The target is the DUF1440 domain-containing protein from Nocardioides.

Target sequence: MTPRDLLTLAVRGLAAGVAGTAAMTATTALERRVRRPLDHAVDYDASPHVAEAVGTVLHRPARGRTEREAYFLLAHWGYGPAVAVGHEALRRRLGPAASAGVFFVGCQAMAMTLFPTLGGTRAPWRWPGDVVASSLAQHVVYAGVVAGTSRALARRAGGASAIAGRAGRRRPRGRARHWPRP

Starting binder, the first reference: MKELKKLFKDFSFYLMKEILKNAEKKAKKDDDDDDDKEDRKIVFFLAYVVLRGIMDIFAFAFFGDD

Structure prediction before any mutation:
Amino acid sequence: MTPRDLLTLAVRGLAAGVAGTAAMTATTALERRVRRPLDHAVDYDASPHVAEAVGTVLHRPARGRTEREAYFLLAHWGYGPAVAVGHEALRRRLGPAASAGVFFVGCQAMAMTLFPTLGGTRAPWRWPGDVVASSLAQHVVYAGVVAGTSRALARRAGGASAIAGRAGRRRPRGRARHWPRP
Amino acid sequence: MKELKKLFKDFSFYLMKEILKNAEKKAKKDDDDDDDKEDRKIVFFLAYVVLRGIMDIFAFAFFGDD
């Protein structure tokens, strides 16, 4: 892979990852709004656990609310875009559908293993069913938006090539002829 | 590109080891006896498998030569 190919993957992945992270953030915000009037027994907010994981990795626990929020924002807006560059690399090897599936499974598996090992949660088979469903939904949204944004960016590049190719060849006059099939 | 591939693998393996080492130390420190103790051992093993698998898959995706 050339340096230019790597730059293309990085730019596309960062763009797709920002979109995916924003969609995931919006999904979490909507989820909290819907659930607040009903019950606080189910906690869909992963941000304290993300901040704890950052503190563990850095060997420096967050001190107070401001640092916990800073740790969360750094990980949230750093990890999401960065991992999506990996999706772009997968897309080169596996095509659009398989890369999206593998990417989702990888992201979900990371969440289910890193939160209990770094973020202070219980093992994922002990999580309440609503928390598991929330985690799955958030990662489906994230991976789906990453994959969809990636596809849209690839289509724009392919569209430019198709326009140039169409300009270089004449449309057949098959308008008329008899052309039931391509 | 072969040098970048090696650096990526070495760095990724180093990070994986550091993350798991720190997670293990934190779990032992916080691991007062409760019904999750056995679960934590299983989860640490699974985290190693997942991180190793992701590291290997991404190394192939970025730097695999055909």
């Amino acid at each position: 892979m050339t340096p230019r190919d790597l730059l293309t993957l990085a730019v596309r992945g960062l763009a797709a990852g920002v979109a995916g992270t924003a969609a995931m953030t919006a999904t979490t915000a909507l989820e909290r709004r819907v659930r607040r009037p009903l019950d606080h027994a189910v906690d869909y907010d992963a941000s304290p656990h993300v901040a704890e994981a950052v503190g563990t990795v850095l060997h420096r626990p967050a001190r107070g609310r401001t640092e916990r929020e800073a740790y969360f924002l750094l990980a949230h807006w750093g990890y999401g875009p960065a991992v999506a560059v990996g999706h772009e690399a997968l897309r080169r090897r596996l095509g659009p559908a398989a890369s999206a599936g593998v990417f989702f499974v990888g992201c979900q598996a990371m969440a289910m293993t890193l939160f209990p090992t770094l973020g202070g949660t219980r093992a994922p088979w002990r999580w309440p069913g609503d928390v598991v469903a929330s985690s799955l939904a958030q990662h489906v949204v994230y991976a789906g938006v990453v994959a969809g944004t990636s596809r849209a960016l690839a289509r724009r590049a392919g569209g430019a090539s198709a326009i140039a190719g169409r300009a270089g060849r004449r449309r057949p006059r098959g308008r008329a002829r008899h052309w039931p099939r391509p | 590109m072969k040098e970048l591939k090696k650096l990526f693998k070495d760095f990724s393996f180093y990070l994986m080891k550091e993350i798991l080492k720190n997670a293990e130390k934190k779990a032992k420190k916080d691991d007062d006896d409760d019904d999750d103790k056995e679960d934590r051992k299983i989860v640490f093993f699974l985290a190693y498998v997942v991180l190793r698998g992701i590291m290997d898959i991404f190394a192939f995706a970025f730097f695999g030569d055909d």

Every structure and every binding outcome described here was calculated by computer; none was tested at the bench.

The first mutant carries two swaps, F60L and F62E, and its engagement with the target likely fades by a wide margin. Both residues sit near the end of the binder's second helix. In the reference, F62 packs against the target's L9, V85, G86 and A89; E62 gives up all four and meets only the target's M1. F60 packs on the target's R93, while L60 keeps just its backbone hydrogen bond there. A charged glutamate is probably a poor match for this largely apolar patch, though the two swaps can't be judged separately. The reference stays.

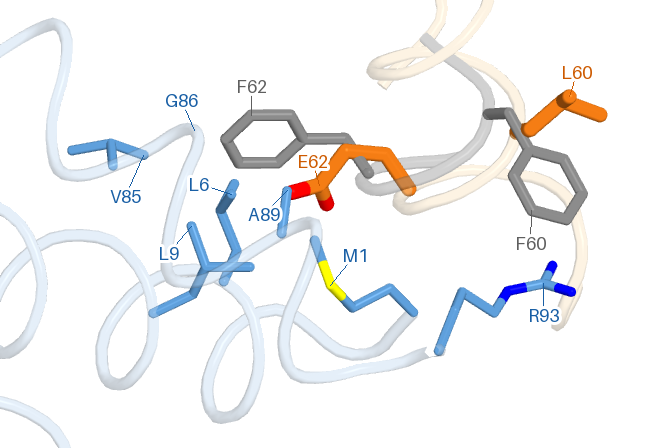
Close-up of F60L and F62E, with the old side chains in gray, the new ones in orange and target residues including L9, V85, G86, A89 and R93 in blue. Dashes in these pictures mark polar contacts in a single prediction; the description keeps to bonds found in a majority of the models.

Next come A61L and F62D, and what happens to binding with this pair is that it goes down, by prediction. D62 loses the apolar contacts of F62 and only grazes the target's R93. L61 still packs on the target's A89 and L90, but the backbone hydrogen bonds from position 61 to R92 and R93 disappear, as does the one from the binder's G64 to R93. The likely reason is again a charge replacing an apolar side chain at 62, with A61L possibly adding to the harm. The reference is unchanged.

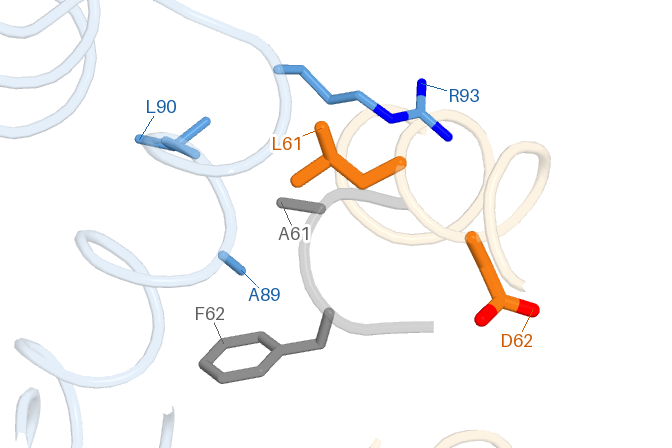
Close-up of A61L and F62D, with the old binder laid onto the new pose, beside target residues A89, L90 and R93.

Given M1V and N22L, the mutant is expected to fall short of the reference in binding the target. M1, in the loop that begins the binder, packs on the target's own M1; V1 makes no steady contact. N22, on the first helix, both packs on the target's H59 and hydrogen-bonds to it. L22 packs on H59 and V57, but its apolar side chain can't form that hydrogen bond. One neighbor is gained and one bond lost, so the contacts don't clearly explain the drop. The reference stays.

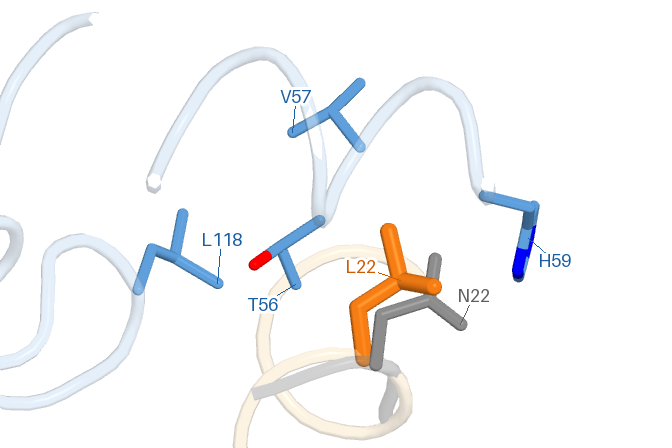
Close-up of N22L beside target residues T56, V57, H59 and L118.

Following M1N and L46Q, this binder will, by prediction, bind the target about as tightly as the reference. N1 has only a slight touch on the target's M1. On the second helix, L46 packs on the target's W125; Q46 leaves that ring and hydrogen-bonds instead to T113 and to the backbone of M112. The polar side chain may be making up in hydrogen bonds what it loses in packing. A tie is not an advance, so neither swap is carried forward.

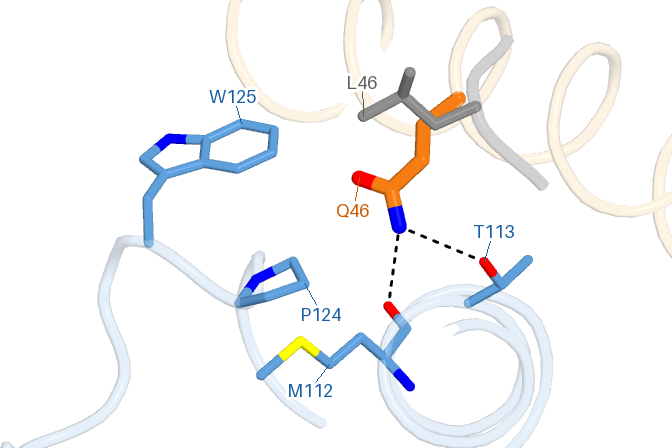
Close-up of L46Q beside target residues M112, T113, P124 and W125.

With D39G and R40L, the mutant is predicted to underperform the reference by a large margin. D39, early in the second helix, is busy in the reference: it packs on the target's A123 and W125, hydrogen-bonds to W125 and forms a salt bridge with R126. R40 has no steady contact. The model doesn't settle on a trustworthy pose for the mutant, so there are no new contacts to read. Glycine has no side chain with which to replace D39's contacts, which may be the main loss, but the pair was tried together. The reference stays.

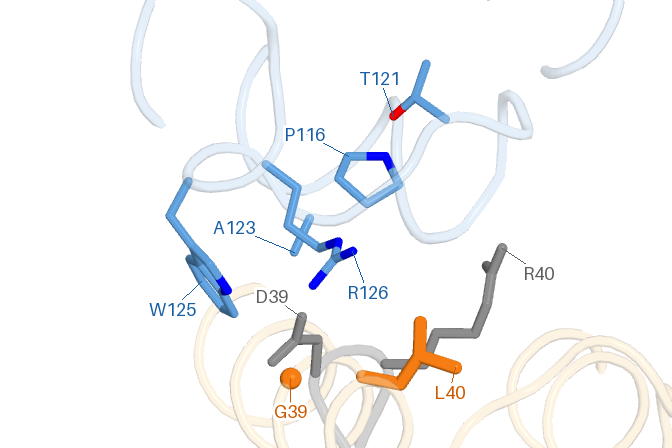
Close-up of D39G and R40L beside target residues including A123, W125 and R126.

For L46F and V50A, the mutant's engagement with the target likely remains about steady. F46 loses the packing on the target's W125 and just brushes T113. A50, one of the smallest side chains, gives up V50's packing on A109 and M110 and also only brushes T113. Nearby, the binder's A47 and I19 pick up T113 and T117, while F44 and I54 each lose a contact. On paper this interface looks thinner, and the contacts don't explain why the prediction holds level. Neither swap is kept.

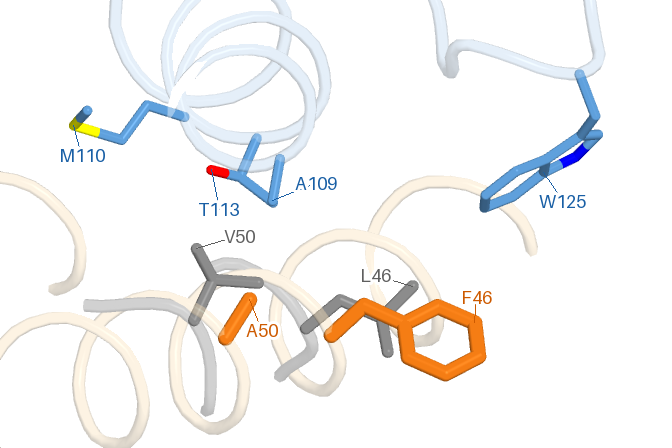
Close-up of L46F and V50A beside target residues A109, M110, T113 and W125.

F60W and F62L return to the end of the second helix, and what happens to binding here is that it goes up, by prediction. W60 keeps the backbone hydrogen bond and the packing on the target's R93, and adds packing on L94. L62 exchanges V85 and G86 for the target's M1, holds on to L9 and A89, and gains a backbone hydrogen bond to R92. A plausible reading is that tryptophan's larger aromatic surface covers more of the target while leucine keeps position 62 apolar. Both swaps are carried forward, and this mutant becomes the reference.

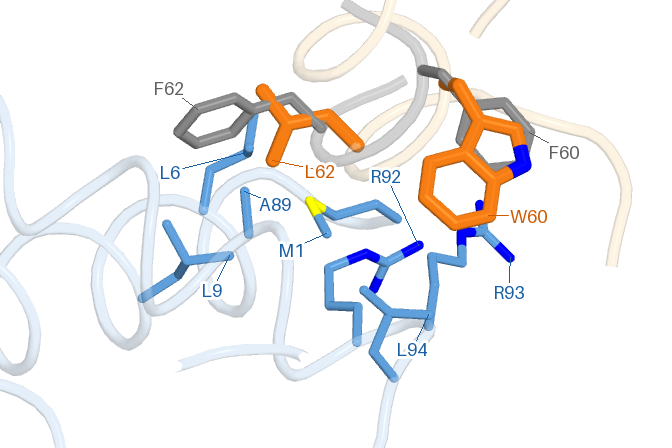
Close-up of F60W and F62L beside target residues including M1, L9, A89, R92, R93 and L94.

Given M1L and L46E, the mutant is expected to fall short of the reference in binding the target. L1 still packs on the target's M1. E46, however, scarcely contacts W125, where L46 had packed. Elsewhere the binder's K26 loses its salt bridge with the target's E52, and F44 and L51 lose packing, against a few small gains on the first helix. A negative charge probably suits the spot facing W125 less well than leucine does, but the other losses may matter as much. The reference stays.

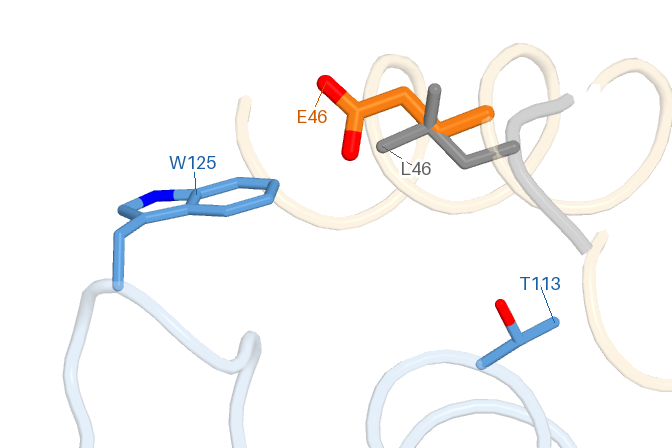
Close-up of L46E beside target residues T113 and W125.

Following D39Y and A61W, this binder will, by prediction, bind the target far less tightly. In the reference, D39 holds W125 and R126, while A61 packs on the target's A89 and gives backbone hydrogen bonds to R92 and R93. Once more the model finds no pose it can trust, so the new side chains' contacts can't be described. Tyrosine lacks the negative charge that pairs with R126, and tryptophan is far bulkier than alanine; either could be at fault. The reference stays.

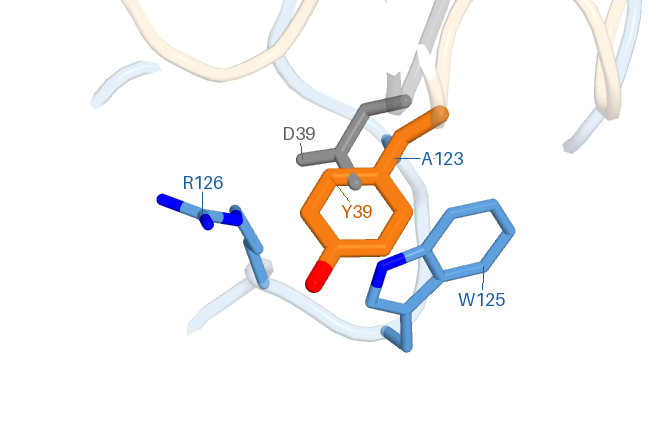
Close-up of D39Y beside target residues A123, W125 and R126.

With F44V and A61E, the mutant is predicted to underperform the reference. V44, smaller than phenylalanine, only skims the target's T117, where F44 had packed. E61 keeps A89 and gains both packing and a salt bridge with the target's R93, yet the backbone hydrogen bonds from position 61 to R92 and R93 are lost, along with W60's to R93. The K26 salt bridge with E52 goes too. The new charge pairing apparently doesn't repay those losses. The reference stays.

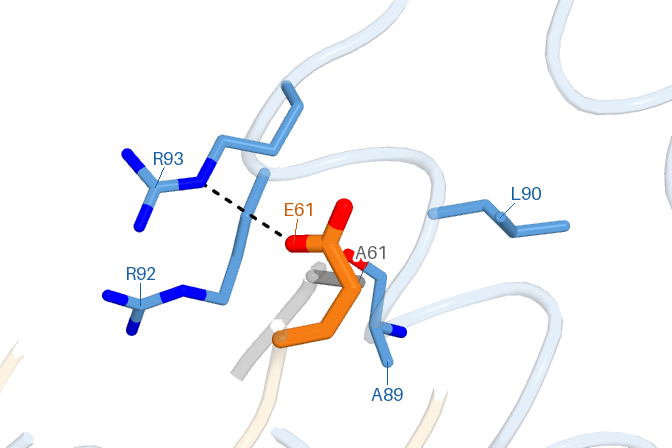
Close-up of A61E beside target residues A89, L90, R92 and R93.

For F63W and G64D, the mutant's engagement with the target likely fades. W63, like F63 before it, makes only marginal contact with the target's R93. G64, in the closing loop, gives a backbone hydrogen bond to R93 in the reference; D64 loses it and is left with a faint touch. Its negative charge might have been expected to pair with the arginine, but no salt bridge appears. The lost bond is the only clear change, so it is the likeliest reason. The reference stays.

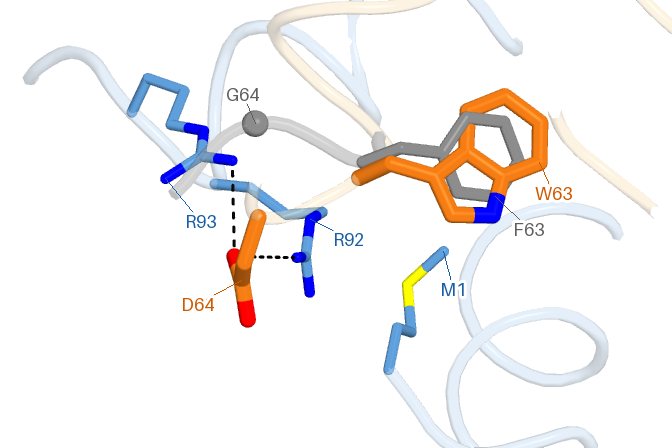
Close-up of F63W and G64D beside target residues M1, R92 and R93.

Next are L4E and I19V, both on the first helix, and what happens to binding is that it stays put, by prediction. Position 4 has no steady contact with the target before or after. I19 packs on the target's V57 and L118; V19 keeps L118 and lets V57 go. Valine is a slightly smaller apolar side chain, so a small effect is unsurprising. The reference stays.

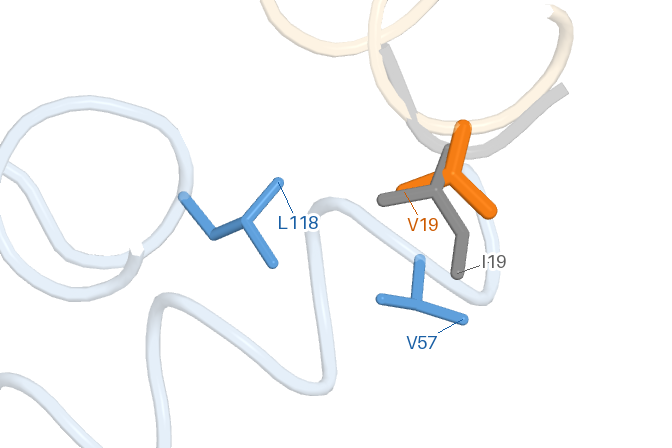
Close-up of I19V beside target residues V57 and L118.

Given I19P and L62K, the mutant is expected to fall well short of the reference in binding the target. K62 retains the backbone hydrogen bond to R92 but loses all of L62's packing on the target's M1, L9 and A89. P19 keeps V57 and loses L118, and the K26 salt bridge with E52 breaks. Lysine's positive charge is likely unwelcome on this apolar patch beside arginines, while proline fits poorly inside a helix; the pair can't be untangled. The reference stays.

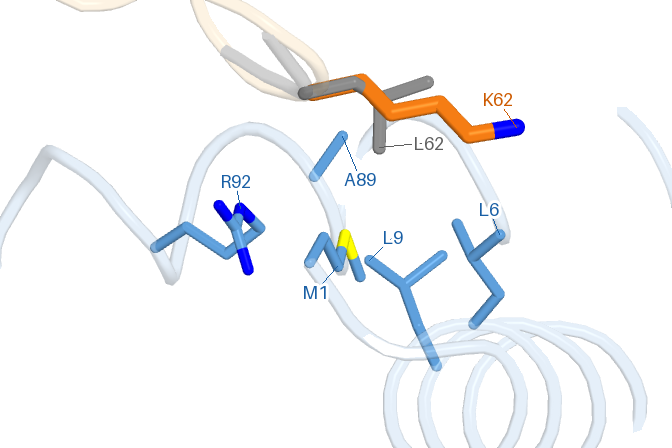
Close-up of L62K beside target residues including M1, L9, A89 and R92.

Following N22A and I54V, this binder will, by prediction, bind the target more tightly. In the current reference, N22 packs on the target's H59; A22 packs on T56 instead. V54, on the second helix, keeps the packing on M110 that I54 had. Around them, the binder's A23, K26 and A61 gain packing on T117, L118 and L90 respectively. A small apolar side chain may simply suit position 22, though I54V could share the credit. Both swaps are carried forward into a new reference.

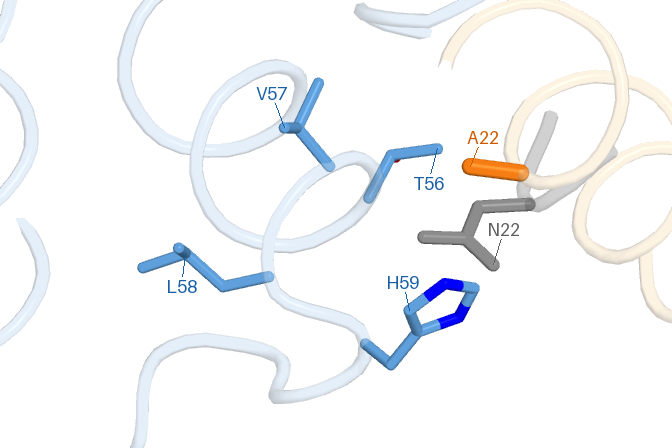
Close-up of N22A beside target residues T56, V57, L58 and H59.

With V43M and A47L, the mutant is predicted to outperform the reference. Both positions lie on the second helix. V43 packs on the target's P116, A123 and W125; M43 keeps all three and adds T113 and P124. A47 hardly meets T113 and T117, whereas L47 packs on both. Some first-helix packing is lost, from I19, A23 and K26. Longer apolar side chains probably cover more of the target here, and the two swaps share the credit. Both are carried forward, and this mutant is the reference.

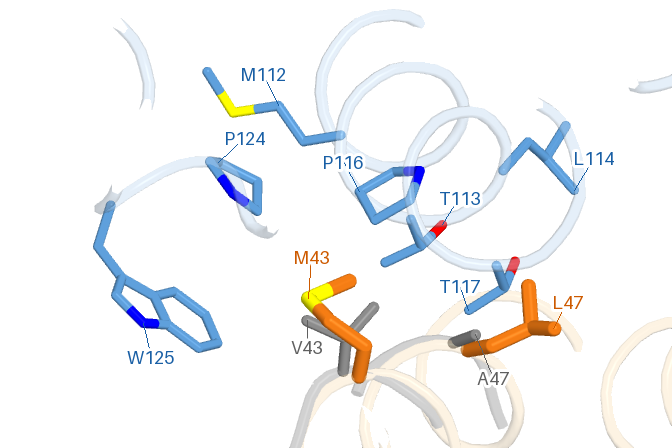
Close-up of V43M and A47L beside target residues including T113, P116, T117, P124 and W125.

For Y14K and D39E, the mutant's engagement with the target likely remains about steady. Position 14 has no steady contact either way. E39 gives up W125 but keeps A123 and the salt bridge with R126, adds one with R122, and hydrogen-bonds to the backbone of A123. Keeping the negative charge is the likely reason little changes. Neither swap is adopted.

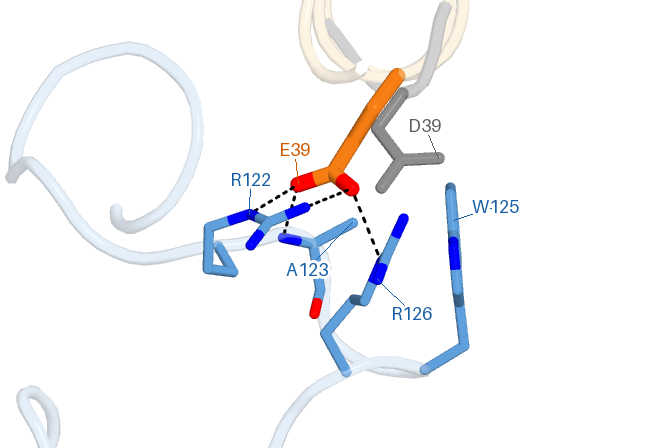
Close-up of D39E beside target residues R122, A123, W125 and R126.

The overall best is therefore the mutant that added V43M and A47L to F60W, F62L, N22A and I54V. It is predicted to bind far better than the starting design, with a confidently modeled interface.

Final binder sequence: MKELKKLFKDFSFYLMKEILKAAEKKAKKDDDDDDDKEDRKIMFFLLYVVLRGVMDIFAWALFGDD

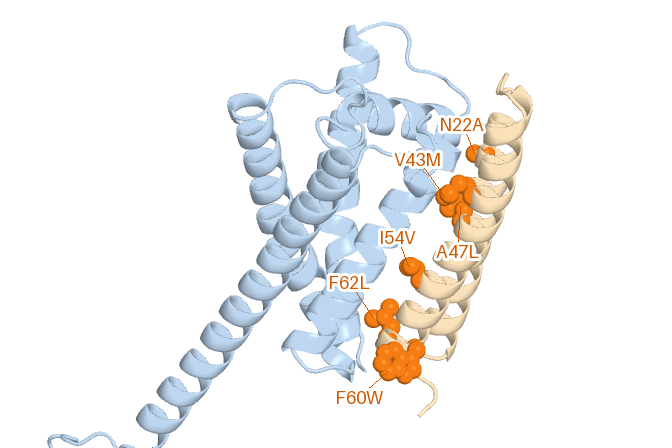
The whole final complex, with the target in pale blue, the binder in pale orange and the side chains that differ from the start as orange spheres.

What does this target want from a binder? The predictions favor a second helix that is apolar along most of its contact face and charged near its start. Position 62 should be apolar: leucine came with a gain, while every charged residue tried there came with a loss. Tryptophan at 60 and small alanine at 61 accompany the best results, and 61 also supplies backbone hydrogen bonds to the target's R92 and R93. Methionine at 43 and leucine at 47 extend packing around T113, P116 and W125, though they were only tried together. Position 46 appears tolerant, with glutamate the one doubtful choice.

At 39 the predictions favor a negative charge facing R126; aspartate and glutamate look equivalent, while glycine and tyrosine came with large losses. D36 and D66 pair with R122 and R93, and K26 with E52, but none of these three was varied. On the first helix, alanine looks better than leucine at 22, and position 19 accepts valine but probably not proline. Glycine at 64 seems worth keeping. Most swaps came in pairs, so each of these lessons remains an expectation to test.